# Mutating a minibinder against a Euzebya CBS domain

The target is the inosine-5'-monophosphate dehydrogenase / CBS domain from Euzebya.

Target sequence: MQVQYFMTPDPKVVSPDETVDAAWDRMASIQAHHLPVVEDGVLIGIISDRDLRDDLDGLVRDVMTREPITVRPEDGLIEAGKVLLSNQINAVPVVDGNGILVGVLTTTNCLIAMIQLNHELELARS

Starting binder sequence: EPESEEEARLLRLLVRFFRSFLRRRRRGGDGDGHSNGAILRALLAAFLYLMEIFEGDESDEDEDEIVDILSEFTEIVEGFILRQ

This is the structural model for those sequences.
């Protein structure tokens, strides 16, 4: 079970040069609480709705969290699930060996994977 | 072997707690997916814990019981996810 088979591909993102207000609108439009920040496809940060409280006129680069926690597409899904839990987060960006954002792994993605795995185990017993 | 049987009993109580707790929560009860994030993490933690017990257990008695517990929990979680 690998992250890449259960992650959400092609996630919505924001540029570091966009305003905080534009990032807020994008999060609201998709009901998201976080957006990856990318530049030329490379993940450089993450912004959350908590980062947006103070400065709507500022740029995303000025309020984003740099060096976000990430996982790789070839990582084991269970180990990536533990990353979500140990950091108390519901989504983690998935980046390749070059730092290119290729997806997002969510707690819901992991739960769906666990449900599927258990159904496979049940069929194997029968 | 009291520790293995006690663990299985505690796991069944945990699963029954989740069943009752999730049954009382309506889809969109507070209208915000915000509160569901912590619930989803708790469900994932329980799943990963049950899977770890299943993989580490070579006893025939415990394996059958753990699989039954895991199957019951899977039904509960699947029902909750579909209502979202």
């Amino acid at each position: 079970m690998q992250v890449q088979y259960f992650m959400t591909p092609d996630p919505k993102v924001v540029s570091p040069d966009e305003t905080v207000d534009a990032a807020w609108d994008r999060m609201a439009s998709i009901q998201a609480h976080h957006l990856p920040v990318v530049e030329d496809g490379v993940l450089i940060g993450i912004i959350s709705d908590r980062d947006l409280r103070d400065d709507l006129d500022g740029l995303v680069r000025d309020v984003m969290t740099r060096e976000p926690i990430t996982v790789r597409p070839e990582d084991g899904l269970i180990e990536a699930g533990k990353v979500l839990l140990s950091n108390q987060i519901n989504a983690v960006p998935v980046v390749d060996g070059n730092g290119i954002l290729v997806g997002v792994l969510t707690t819901t993605n992991c739960l769906i994977a666990m449900i599927q795995l258990n159904h496979e185990l049940e069929l194997a017993r029968s | 072997e009291p520790e293995s049987e006690e663990e299985a009993r505690l796991l069944r109580l945990l699963v029954r707690f989740f069943r009752s707790f999730l049954r009382r929560r309506r889809r969109g009860g507070d209208g915000d997916g915000h509160s569901n994030g912590a619930i989803l993490r708790a469900l994932l933690a329980a799943f990963l814990y049950l899977m770890e017990i299943f993989e580490g257990d070579e006893s025939d008695e415990d394996e059958d019981e753990i699989v039954d517990i895991l199957s019951e929990f899977t039904e509960i979680v699947e029902g909750f996810i579909l209502r979202q």

All structures here are modelled, and every binding outcome is a prediction drawn from them rather than a measurement.

## G37Y, L48M and L70F

Against this target, the G37Y/L48M/L70F mutant is predicted to bind far worse than the starting sequence, which remains the working design. On binder helix 2, Y37 reaches target H33 and N90, while M48 extends from target I78 to G81, K82 and L85. On helix 3, F70 meets target N118 as leucine did. The added contacts leave the loss unexplained.

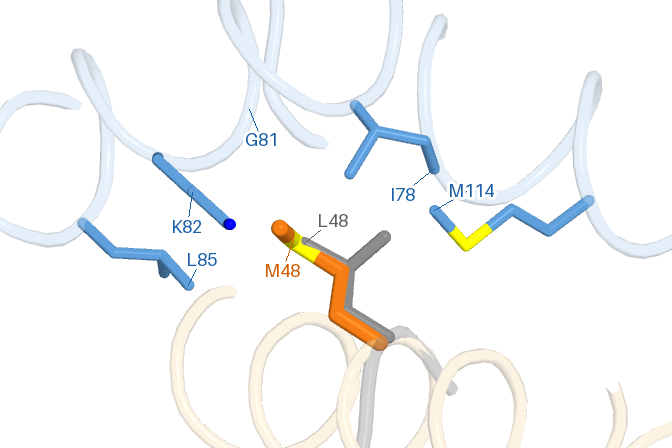
L48M, with the old side chain gray, the new one orange, and target I78, G81, K82, L85 and M114 blue. The close-ups each come from a single predicted structure, whose polar contacts are dashed; the text goes by what most predictions agree on, which may be fewer bonds.

## L43F and L48R

Think of L43F with L48R as a large downgrade to predicted binding. The original leucines rest on target L111 and I78, respectively, and the mutant cannot be placed reliably. Extra bulk or a charge beside these hydrophobic residues may be responsible.

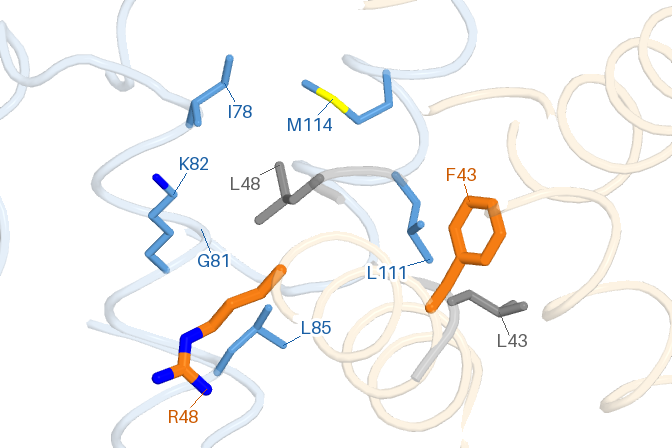
L48R and L43F laid onto the earlier design's pose, near target I78, K82, L85 and L111.

## G37A, E55A and S71G

The computed verdict on G37A, E55A and S71G is neutral, so the working design stands. Binder A37 gains a backbone hydrogen bond to target N90, A55 loses a glancing contact with target I78, and G71 gives up serine's hydrogen bond to target E122. These changes may be minor, or they may cancel.

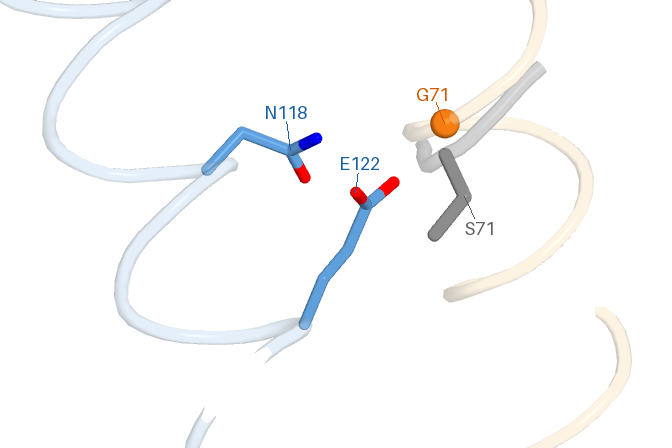
S71G beside target N118 and E122.

## F47Y, V77I and E78A

With F47Y, V77I and E78A applied, binding is expected to weaken. Binder Y47 hydrogen-bonds to the backbone of target M114 but leaves target L111 and I115. Although I77 settles against target L111, A78 loses glutamate's hydrogen bond to target H119 and most of its contact with I115. The new interactions apparently fail to repay the old.

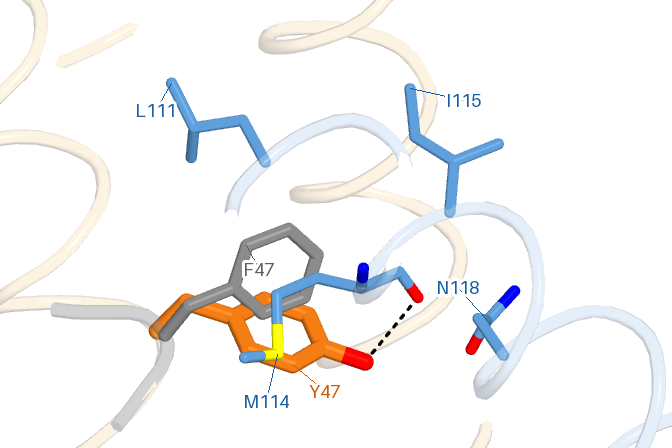
F47Y among target L111, M114, I115 and N118.

## L40S and S71F

The takeaway for L40S with S71F is that predicted binding improves, and this mutant becomes the working design. Binder F71 trades a hydrogen bond to target E122 for packing across N118, L121 and E122. Binder S40 only grazes target T107 and L111, where leucine sat firmly. The ring's broad contact is the likelier source of the gain, but neither mutation is tested alone.

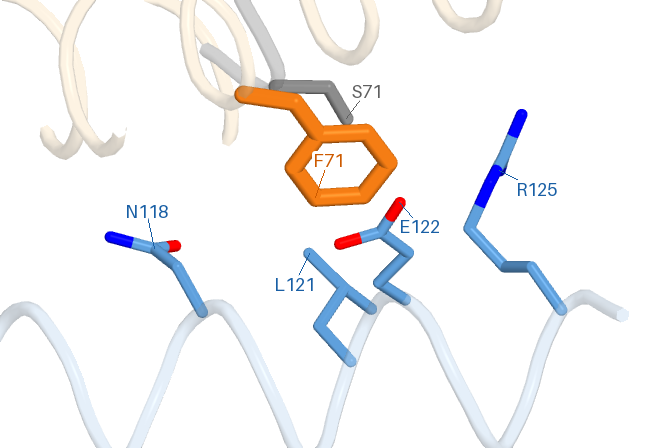
S71F with target N118, L121, E122 and R125.

## L43E and E63M

Compared with the working design, the L43E/E63M mutant is predicted to bind far worse. Binder L43 lay against target L111 and E63 only brushed target R125, but no dependable arrangement emerges for their replacements. A carboxylate beside the target leucine would plausibly be costly, since it sheds water without finding a polar partner.

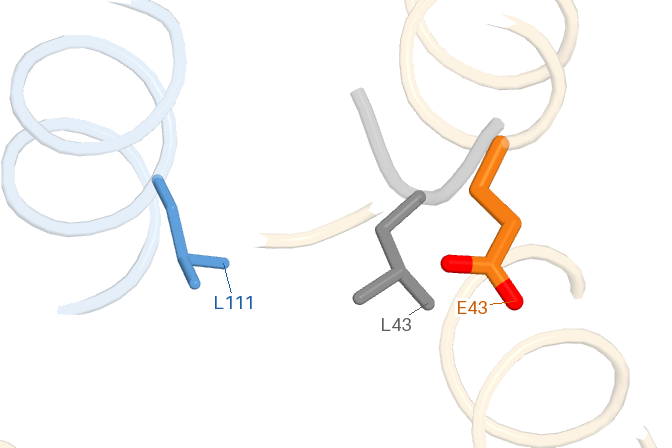
L43E next to target L111.

## V67D and L70Y

The V67D/L70Y mutant is modelled as a worse binder than the working design. Binder D67 largely loses valine's contact with target R125, and the salt bridge from binder D64 to that arginine disappears. Y70 stays on target N118. Despite the attractive charge, position 67 may serve better as a nonpolar support for the arginine.

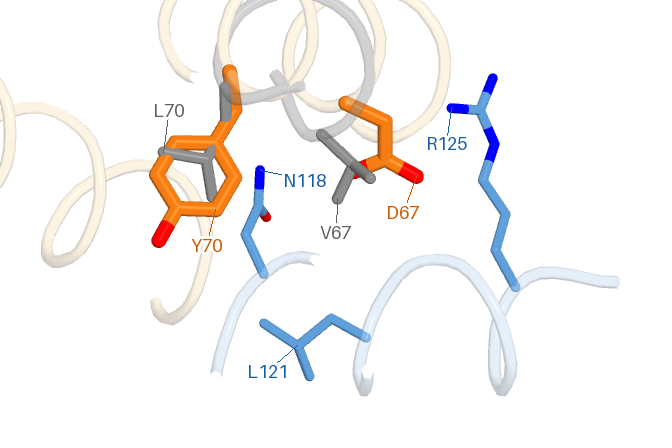
L70Y and V67D facing target N118, L121 and R125.

## E63Q, L70P and F71M

Consider E63Q, L70P and F71M a steep downgrade in the prediction. Neither Q63 nor P70 holds a steady contact, and M71 merely skims target E122. Binder F54 also leaves target L121, while binder D64 and V67 release target R125. Proline probably distorts helix 3, which would explain such widespread losses.

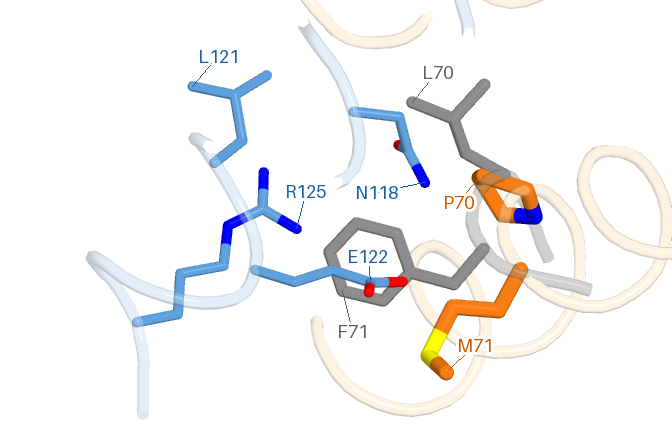
F71M and L70P opposite target N118, L121, E122 and R125.

## L44Y and A45L

For L44Y with A45L, the computed verdict is a loss. Binder Y44 keeps target L85, C110 and L111 and adds G81 and M114, while L45 closes onto target L85. However, the salt bridge between binder E52 and target K82 breaks. The larger side chains may shift how helix 2 sits.

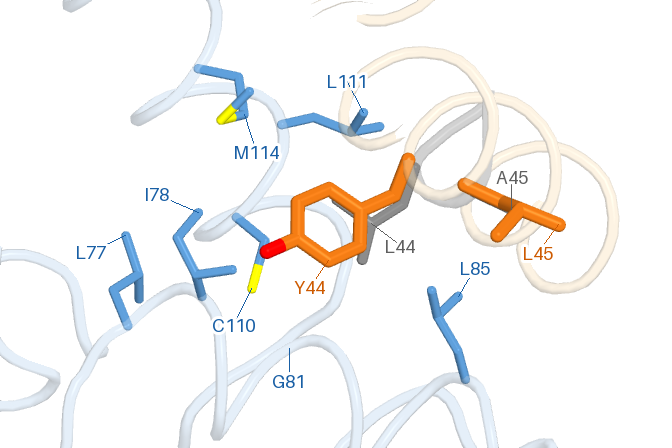
L44Y and A45L with target G81, L85, C110, L111 and M114.

## S40N, L44M and V67L

When S40N, L44M and V67L are applied, predicted binding stays about level, and they are not kept. Binder N40 hydrogen-bonds to target T107 and T108, M44 spreads onto target G81, L84, T107 and M114, and L67 adds target L121. Meanwhile binder E52 loses target K82 and binder V77 loses target L111, perhaps offsetting the additions.

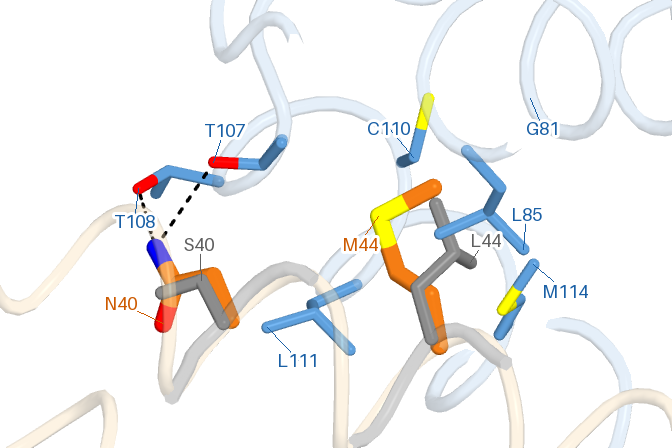
L44M and S40N near target L85, T107, T108, L111 and M114.

## G37N, E63M and L70Y

The upshot of G37N, E63M and L70Y is that modelled binding deteriorates sharply. Binder N37 gains packing and a backbone hydrogen bond at target N90, M63 has no stable partner, and Y70 retains target N118. These contacts do not explain the drop, though a ring at position 70 again accompanies a loss.

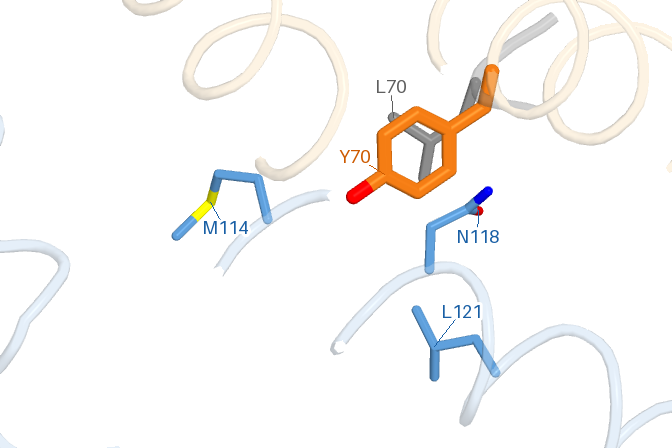
L70Y beside target M114, N118 and L121.

## R41N, L44Y and F54Y

Set against the working design, R41N/L44Y/F54Y is judged far worse in predicted binding. Binder N41 keeps a hydrogen bond to target N90 and adds one to T107, but loses arginine's packing along Q88 and N90. Y54 still meets target L121. Y44 again broadens its contacts as binder E52 parts from target K82, suggesting that this ring fits at a price.

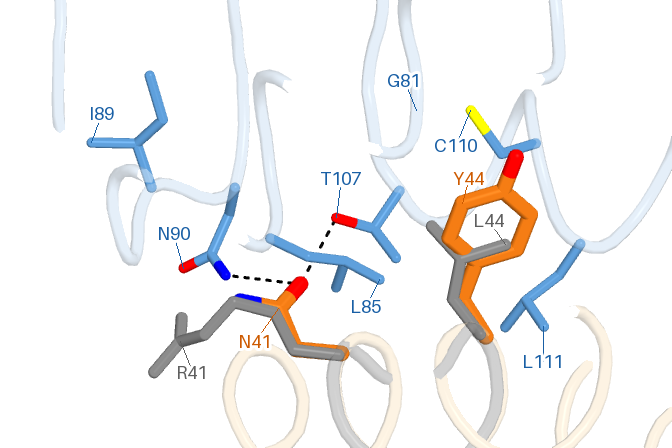
L44Y and R41N among target L85, N90, T107, C110 and L111.

## L44Y, F47H and E78Y

The L44Y/F47H/E78Y mutant is expected to be a far worse binder than the working design. Binder L44 and F47 covered a patch including target L85, L111 and M114, and E78 hydrogen-bonded to target H119. The mutant has no trustworthy placement, so a mismatch between polar rings and that greasy patch is only a guess.

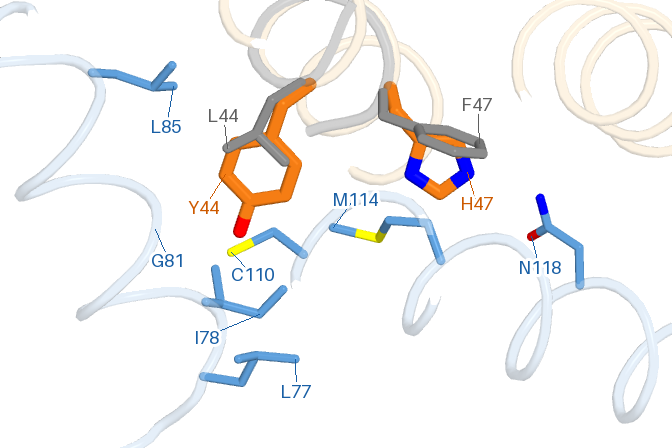
L44Y and F47H with target I78, L85, C110, M114 and N118.

## F47L, L48I and V67L

Think of F47L, L48I and V67L as a predicted upgrade, and all three enter the working design. Binder L47 keeps target M114 while giving up I115, and I48 adds target K82 and M114 to I78. Binder L67 spans target L121 and R125, and binder D64 and T74 gain hydrogen bonds to target R125 and N118, respectively.

These aliphatic side chains may seat both helices better. V67L also appeared in a neutral mutant, so its own share is uncertain.

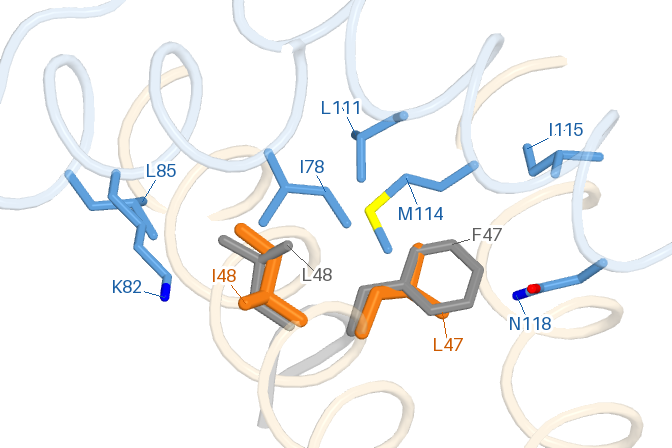
L48I and F47L near target I78, K82, M114 and I115.

## R41S and L70F

The computed verdict on R41S with L70F is a large loss. Binder S41 preserves a hydrogen bond to target N90 but no longer lies along L85, Q88 and N90. F70 remains on target N118, while binder I48 and L67 slip off target I78 and L121. Both the missing arginine and the bulkier ring could contribute.

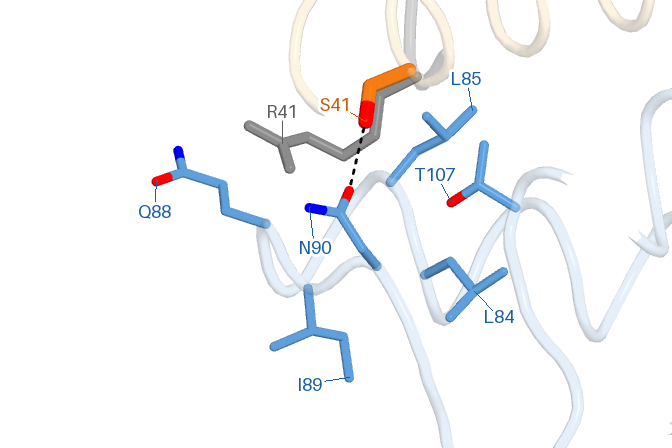
R41S beside target L85, Q88 and N90.

## R41S and T74A

With R41S and T74A in place, binding is predicted to weaken. Binder S41 again retains only the hydrogen bond to target N90. A74 still touches target N118 but loses threonine's hydrogen bond there and its contact with target I115. The repeated loss suggests that arginine's long side chain matters, although R41S is never isolated.

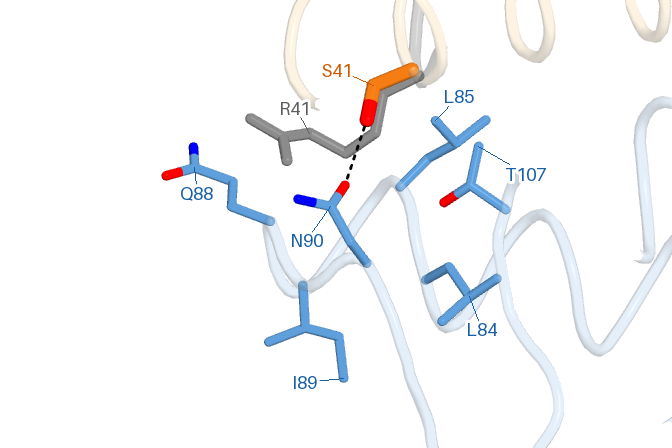
R41S with target L84, L85, Q88, I89, N90 and T107.

## What this target wants from a binder

The best design overall carries L40S, F47L, L48I, V67L and S71F. It is predicted to bind better than the start, and its interface is modelled with confidence.

Final sequence: EPESEEEARLLRLLVRFFRSFLRRRRRGGDGDGHSNGAISRALLAALIYLMEIFEGDESDEDEDEILDILFEFTEIVEGFILRQ

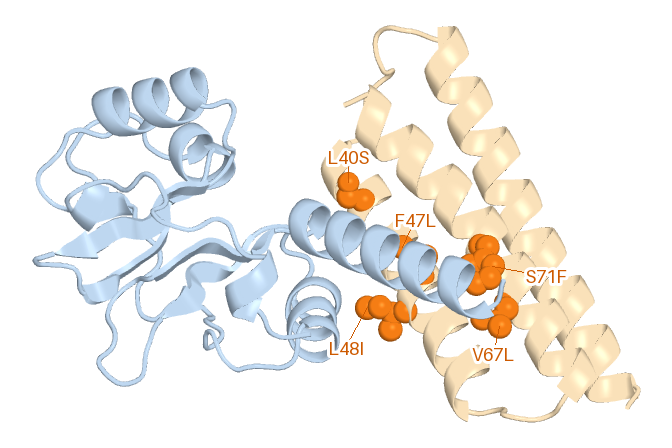
The final complex, with the target pale blue, the binder pale orange and the side chains that differ from the start as orange spheres.

Because every mutant combines changes, preferences at single positions are inferences. On binder helix 2, the predictions favor aliphatic L44, L47 and I48 over the patch formed by target I78, L85, L111 and M114. Flanking these, binder R41 supplies both packing and a hydrogen bond at target N90, and binder E52 pairs with target K82.

On helix 3, they favor leucines at 67 and 70 and phenylalanine at 71, together covering target N118, L121, E122 and R125. Acidic binder D64 and D68 pair with target R125, binder T74 and E78 hydrogen-bond to target N118 and H119, and nonpolar binder V77 and I81 cover target L111.

The predictions disfavor mutants that shorten binder R41, put phenylalanine or glutamate at 43, place polar rings at 44 or 47, introduce charge at 48 or 67, or put an aromatic residue or proline at 70. Added contacts alone are a poor guide, since several mutants touch more target residues yet are predicted to bind no better.